The starting design was a 126-residue nanobody directed against a DUF2089 domain-containing protein from Clostridium luticellarii, possibly represented here by a single domain. All structures and effects described below came from prediction, and no binding was measured.

Target sequence: MGLVAADFEMSKFEYLTKDQLKFIEVFLKNRGNIKDVEKELGISYPTVRSKLDEVIAALGYNVSQSSKVDKKKIVDMLDRGEITADQAIKMMNE

Starting nanobody: QVQLVESGGGLVQAGGSLRLSCAVSGRTSSIYTMGWFRQAPGKEREFVATITWKIGFTLYADSVKGRFTISRDTAKNMVFLQMNSLKIEDTALYYCAVILNYKGGDSSDESAYDYWGQGTQVTVSS

This is the structural model for those sequences.
Amino acid sequence: MGLVAADFEMSKFEYLTKDQLKFIEVFLKNRGNIKDVEKELGISYPTVRSKLDEVIAALGYNVSQSSKVDKKKIVDMLDRGEITADQAIKMMNE
Amino acid sequence: QVQLVESGGGLVQAGGSLRLSCAVSGRTSSIYTMGWFRQAPGKEREFVATITWKIGFTLYADSVKGRFTISRDTAKNMVFLQMNSLKIEDTALYYCAVILNYKGGDSSDESAYDYWGQGTQVTVSS
Repeated sequence: MGLVAADFEMSKFEYLTKDQLKFIEVFLKNRGNIKDVEKELGISYPTVRSKLDEVIAALGYNVSQSSKVDKKKIVDMLDRGEITADQAIKMMNE
Repeated sequence: QVQLVESGGGLVQAGGSLRLSCAVSGRTSSIYTMGWFRQAPGKEREFVATITWKIGFTLYADSVKGRFTISRDTAKNMVFLQMNSLKIEDTALYYCAVILNYKGGDSSDESAYDYWGQGTQVTVSS
């Protein structure tokens, strides 16, 4: 009875739930188009965003707070006269 | 037109299990998502679980995660709810519902659903 010793590295994806893996498949299939992901999974944009963040966290990465940083940056740009109020509103809604 | 008929409700002791079934008849070729909702006496109807028909993506209410499992049989046009580790708080009238035309939003929102069954009573005793 021989033992074959080999180094095995577990994929970070092995720690995801089946629903998280299905989410990733749909997300990639739709090339990140949020509207199409919403339609295929029957969930809203905030829920798509939340589930994406959950996957990122489950993979061991920090969930970005880029929306807060983006909002502060947008407000700063408005204060400096670099963008209009309409532009700022559009950027904050992305 | 689509009709939904729930079955499998009954009286069960806390800690027990029940399996609910929902049969869908009529224009079933366009089923988008099926869901289970429940309404306890004196309370608003609340989301329990949903499953997309084509790919089987599931959502659960926090209160039932790990205890309830939704599943489907697309060949028989049936959806199921396996309920384990039942609690007194699970006592409610359980409704099956269907989405035929997705209109945006979350499938956990009862307003997304086009047709509803009459409900099956689940009573959990101590």

Residues are numbered sequentially along each chain, not by an antibody scheme. The nanobody sat across the target's G42–S44 loop and the neighbouring helices. From CDR1, Y32 hydrogen-bonded to the backbone of target K39 and G42. In CDR2, T52 lay against target L41, I55 met K22, T58 hydrogen-bonded to D19, L59 touched I43, and F57 spread over D19, K22, F23, L41 and K51. In CDR3, Y102 covered target E38, K39 and G42, while G105, D106 and S107 hydrogen-bonded along the loop. Each variant was built on, and compared with, the best design so far, called the parent.

## Y32F

Modelled in complex with the target, the Y32F variant seemed a stronger binder and became the parent. Removing the hydroxyl cost the hydrogen bonds to target K39 and G42, but the ring stayed against G42, and binder T58 gained a backbone hydrogen bond to target D19. The ring probably mattered more than its polar tip, since glycine leaves a flat stretch of backbone exposed.

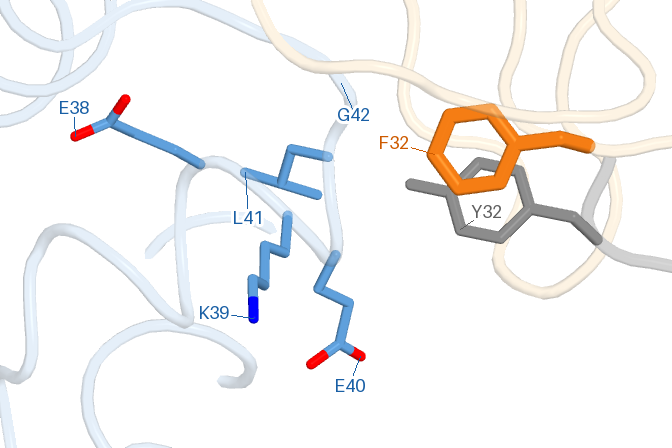
Y32F beside target K39 and G42, with the old side chain gray, the new one orange and target residues blue. Only one of the repeated predictions is pictured each time, with dashes for its possible hydrogen bonds; some don't hold up in repeat predictions, and the text doesn't count them.

## I55V + Y102R

The predicted interaction between the target and the I55V + Y102R variant suffered badly. In the parent, the I55 backbone bonded to target K22 and Y102 rested on K39 and G42. The variant could not be placed reliably, and the two mutations could not be judged separately.

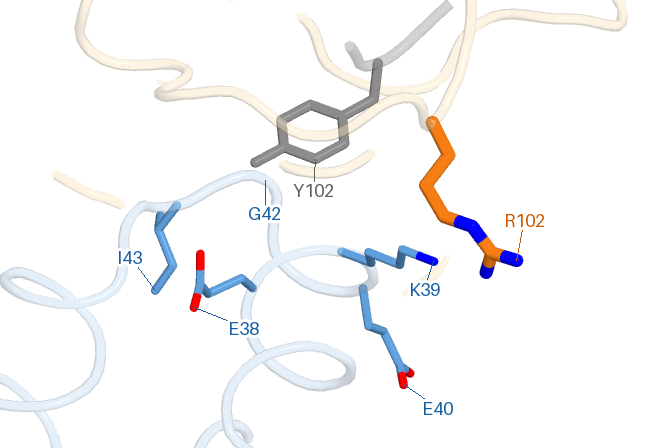
Y102R near target K39 and G42, with the variant laid onto the parent's pose.

## S107D

With S107D in CDR3, the predicted outcome for binding was a steep decline. The serine had hydrogen-bonded to the backbone of target G42, and with aspartate no convincing arrangement emerged. A larger, charged group may fit poorly so close to the target's main chain.

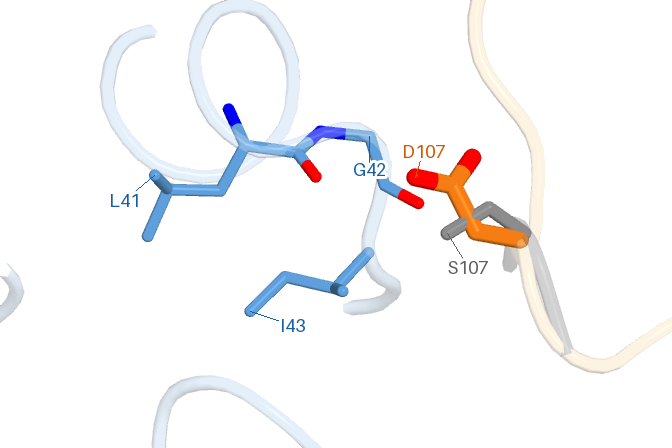
S107D beside target L41, G42 and I43, with the variant laid onto the parent's pose.

## D106T

The D106T variant looked a far weaker binder in the model. D106 had lain against target I43 and S44 and hydrogen-bonded to S44 and T47. Threonine left the docking uncertain, perhaps because a branch next to the backbone strained this turn of CDR3.

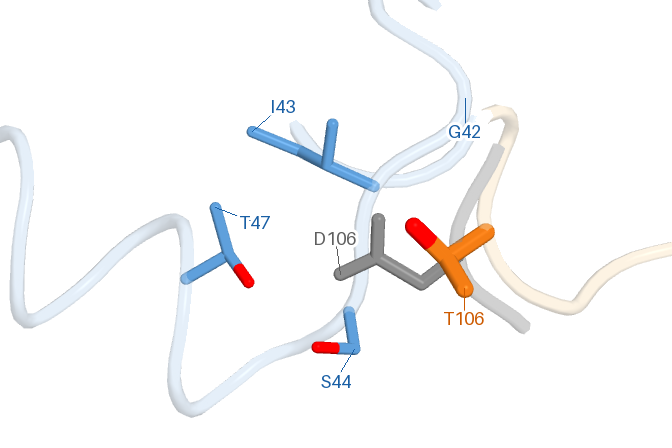
D106T beside target I43, S44 and T47.

## G56A + D106Y

The computed interaction suffered heavily with G56A + D106Y. The parent's G56 backbone bond to target K22 and its D106 contacts could not be followed in the variant, which had no dependable placement. Tyrosine may have been too bulky beside the target loop, although the alanine's share was unknown.

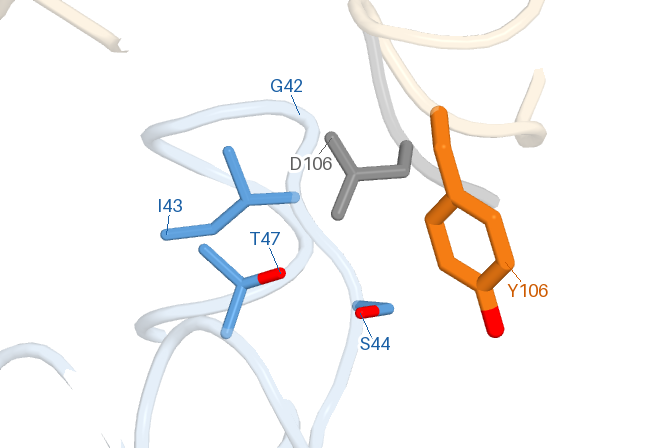
D106Y beside target I43, S44 and T47.

## F32R

Changing F32 to arginine brought a decline in predicted binding. The phenylalanine had covered target G42, whereas R32 only grazed K39. A flexible, positive side chain was presumably a poor substitute for a flat ring, particularly next to a lysine.

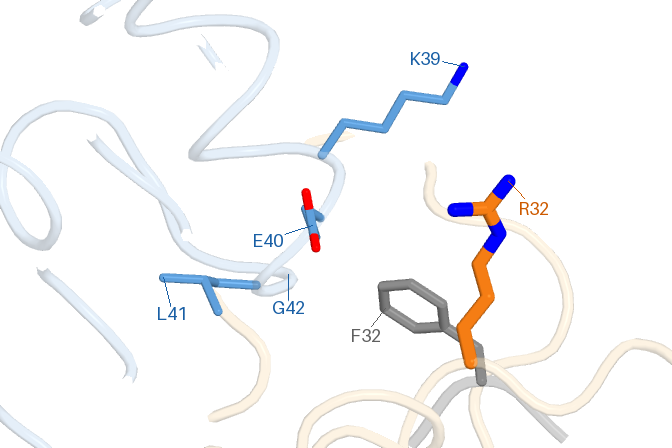
F32R near target K39 and G42.

## Y102F + D106S

As modelled, the Y102F + D106S variant seemed a weaker binder. F102 kept the tyrosine's contacts with target K39 and G42, but S106 lost the hydrogen bonds to S44 and T47 and only brushed the loop. The larger local change was thus at 106, though neither mutation was isolated here.

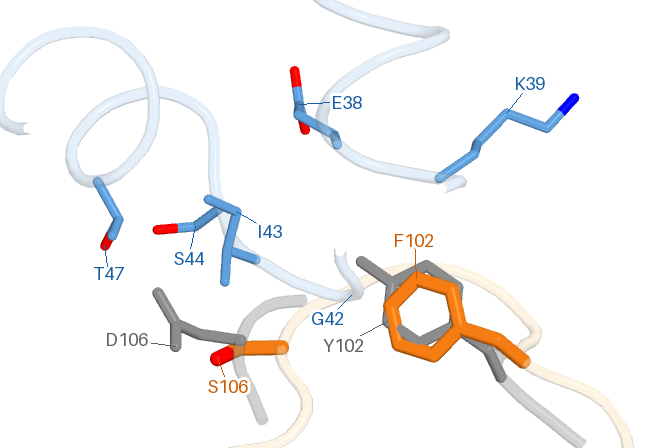
Y102F + D106S with target K39, G42, S44 and T47.

## Y102E

The predicted interaction with the Y102E variant suffered. Glutamate still touched target K39 and found a hydrogen bond to the E40 backbone, but it left G42, and binder D106 lost part of its hold on I43 and S44. The new polar contact apparently did not make up for the ring.

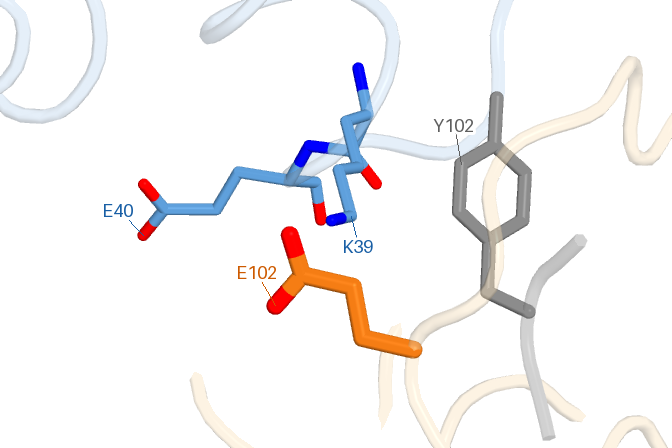
Y102E near target K39 and E40, with the parent laid onto the variant's pose.

## Y102L

The next mutation was Y102L, and the computed outcome was a large decline in binding. Leucine touched target K39 and G42 just as tyrosine had, so the contacts did not explain the drop. Hydrophobicity alone seemed insufficient, and the flat aromatic shape may have been what counted.

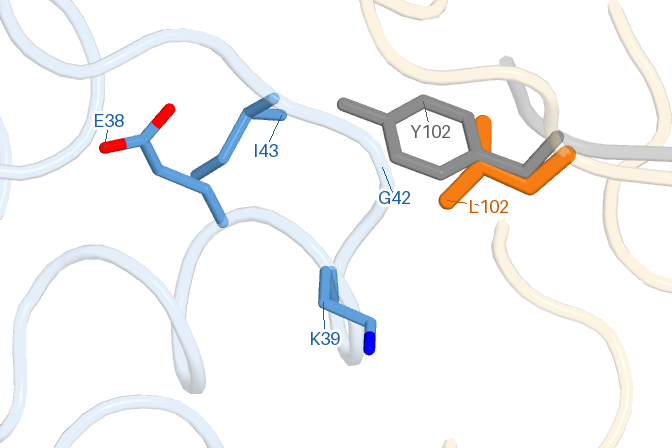
Y102L beside target K39 and G42.

## S107K

In the model, the S107K variant appeared a much weaker binder. As with aspartate, replacing the serine that bonded to target G42 left no trustworthy complex. Since both charges fared badly, the likelier problem was limited room or the loss of the small hydroxyl side chain.

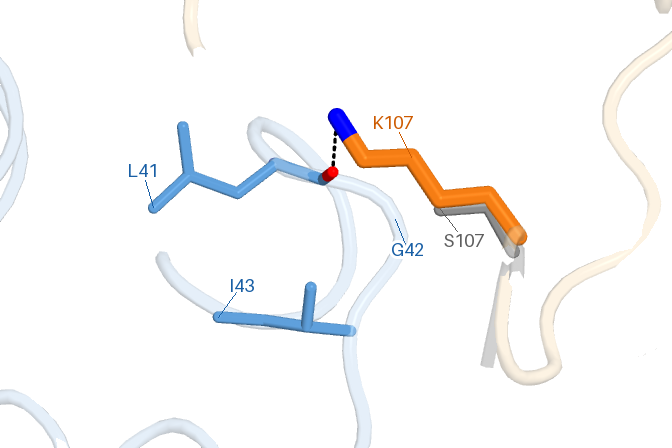
S107K beside target L41, G42 and I43.

## F57V

The modelled interaction between the target and the F57V variant suffered. In this parent F57 lay on target D19, F23 and L41, while valine reached only K22 and L41. The neighbouring G56 also lost its backbone bond to target K22. Valine was probably too small to span the patch.

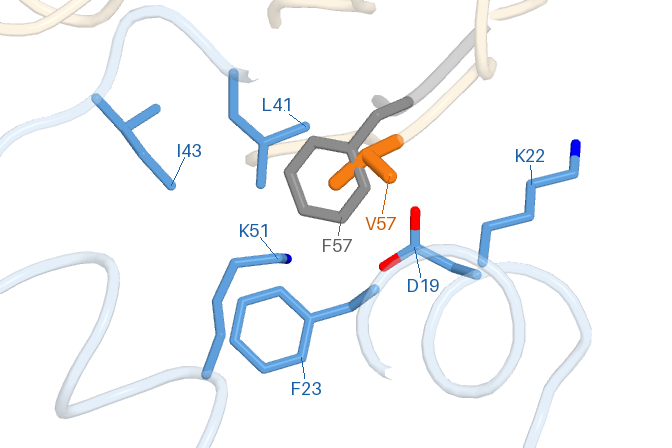
F57V among target D19, K22, F23 and L41.

## D106G

D106G made essentially no change to predicted binding, and the parent was kept. Glycine gave up the hydrogen bonds to target S44 and T47 and hardly met the loop, while binder F32 and F57 picked up contacts with target E40 and I43. The aspartate's bonds were therefore apparently dispensable. Glycine's flexibility may have let the turn adjust in a way that other replacements could not.

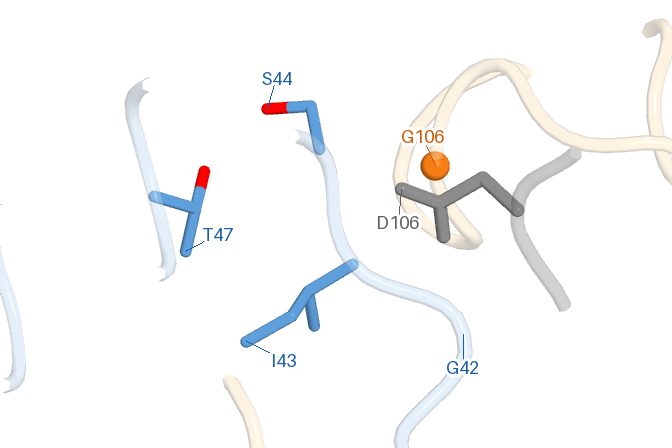
D106G beside target I43, S44 and T47.

## T58H + Y102F

The T58H + Y102F variant was modelled as a stronger binder, and both mutations were carried forward. H58 preserved the threonine's hydrogen bonds to target D19 and also rested against that residue, a plausible pairing of imidazole and carboxylate. F102 stayed on target K39 and G42. The histidine made the more visible difference, but the gain belonged to the pair.

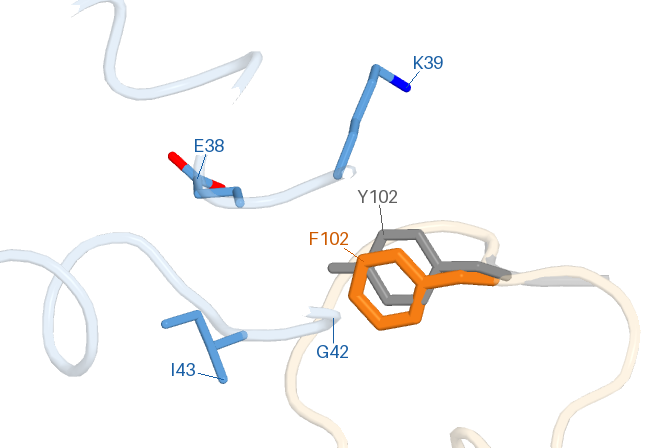
Y102F, from the T58H + Y102F variant, beside target K39 and G42.

## G56E

The predicted interaction benefited from G56E, and this variant became the parent. Glycine had offered target K22 only a backbone hydrogen bond. Glutamate kept that bond and added a salt bridge to the same lysine, which most likely accounted for the gain.

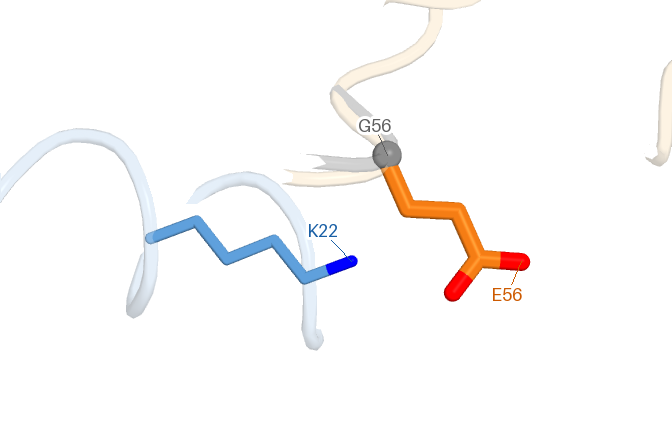
G56E beside target K22.

## G105R

With G105R in CDR3, the expected outcome for binding was a sharp decline. G105 had formed a main-chain hydrogen bond with target S44. Arginine lost it and made only glancing contact with G42, suggesting that this close approach depended on glycine's small size or backbone freedom.

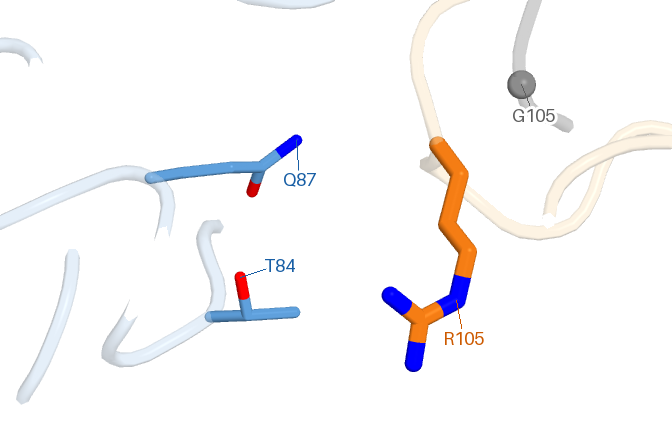
G105R with target T84 and Q87.

## F57S

The modelled F57S variant seemed a far weaker binder. The ring had rested on target D19 and L41, whereas serine scarcely reached these or K22. Valine had cost less, against an earlier parent, consistent with a site that rewards a large nonpolar surface.

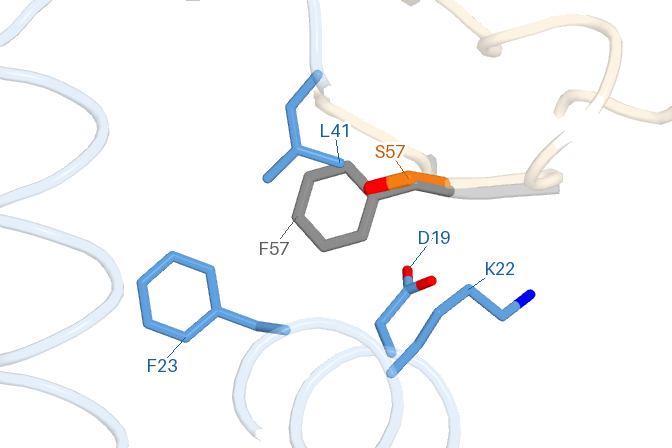
F57S among target D19, K22, F23 and L41.

## F32Y + F102Y

The computed interaction suffered when F32Y + F102Y restored both original tyrosines. Y32 regained its hydrogen bonds to the backbone of target K39 and G42 but left E40, and Y102 added contact with E38. Meanwhile binder G105 lost its bond to target S44. The result agreed with the earlier preference for F32, without isolating position 102.

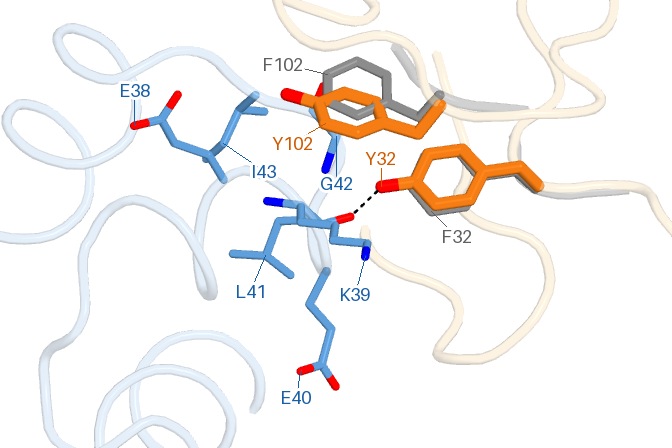
F32Y + F102Y around target E38, K39, E40 and G42.

## F102R

Introducing F102R led to a decline in predicted binding. Arginine lay against target K39 and E40 rather than K39 and G42, and binder G105 and D106 lost their hydrogen bonds to the target S44 backbone. The ring seemed to help hold the rest of CDR3 in place.

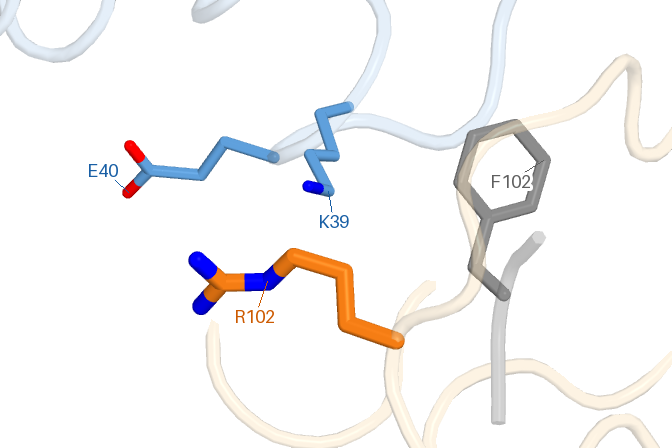
F102R near target K39 and E40, with the parent laid onto the variant's pose.

## F102A

The F102A variant appeared a much weaker binder in the modelled complex. Alanine left target G42 and only skimmed K39, and the same G105 and D106 bonds to target S44 disappeared. Unlike arginine, it had almost no side chain with which to compensate, which may explain the larger drop.

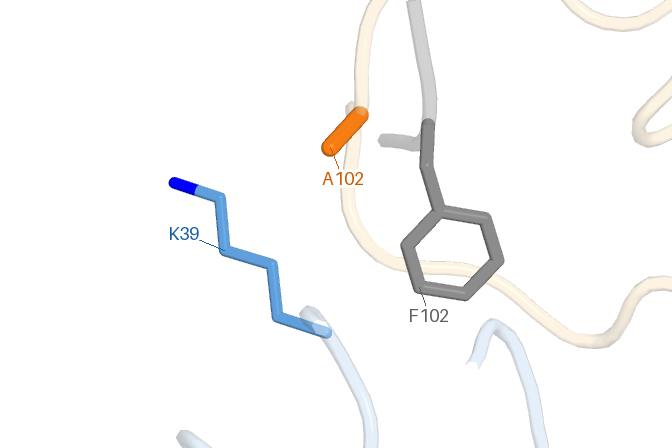
F102A near target K39, with the parent laid onto the variant's pose.

## What the predictions favor

The best design carried Y32F + G56E + T58H + Y102F. It was predicted to bind far better than the starting nanobody, with moderate confidence in the modelled interface.

Final nanobody: QVQLVESGGGLVQAGGSLRLSCAVSGRTSSIFTMGWFRQAPGKEREFVATITWKIEFHLYADSVKGRFTISRDTAKNMVFLQMNSLKIEDTALYYCAVILNFKGGDSSDESAYDYWGQGTQVTVSS

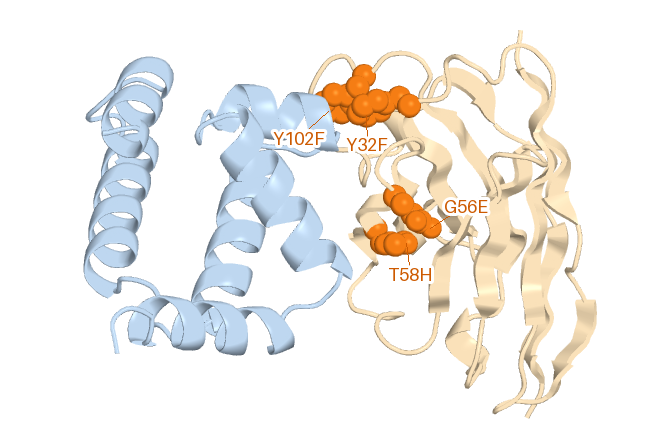
The final complex, with the target pale blue, the binder pale orange and side chains that differ from the start as orange spheres.

The predictions favored aromatic rings over the target's K39–G42 stretch, at binder positions 32 and 102. Phenylalanine was preferred to tyrosine at 32. At 102 the choice between those two was never isolated, but charged, aliphatic and small replacements all lost ground.

On the CDR2 side, the models favored a large hydrophobic residue at 57 against target L41 and D19, with a glutamate at 56 to pair with target K22. Histidine at 58 sat well against target D19, though it was tested only alongside Y102F.

Along the target's G42–S44 loop, the predictions favored a close backbone approach, with glycine at binder 105, serine at 107, and aspartate or glycine at 106. They argued against adding bulk or branching in this turn, shrinking F57, or trading the rings at 32 and 102 for charged side chains.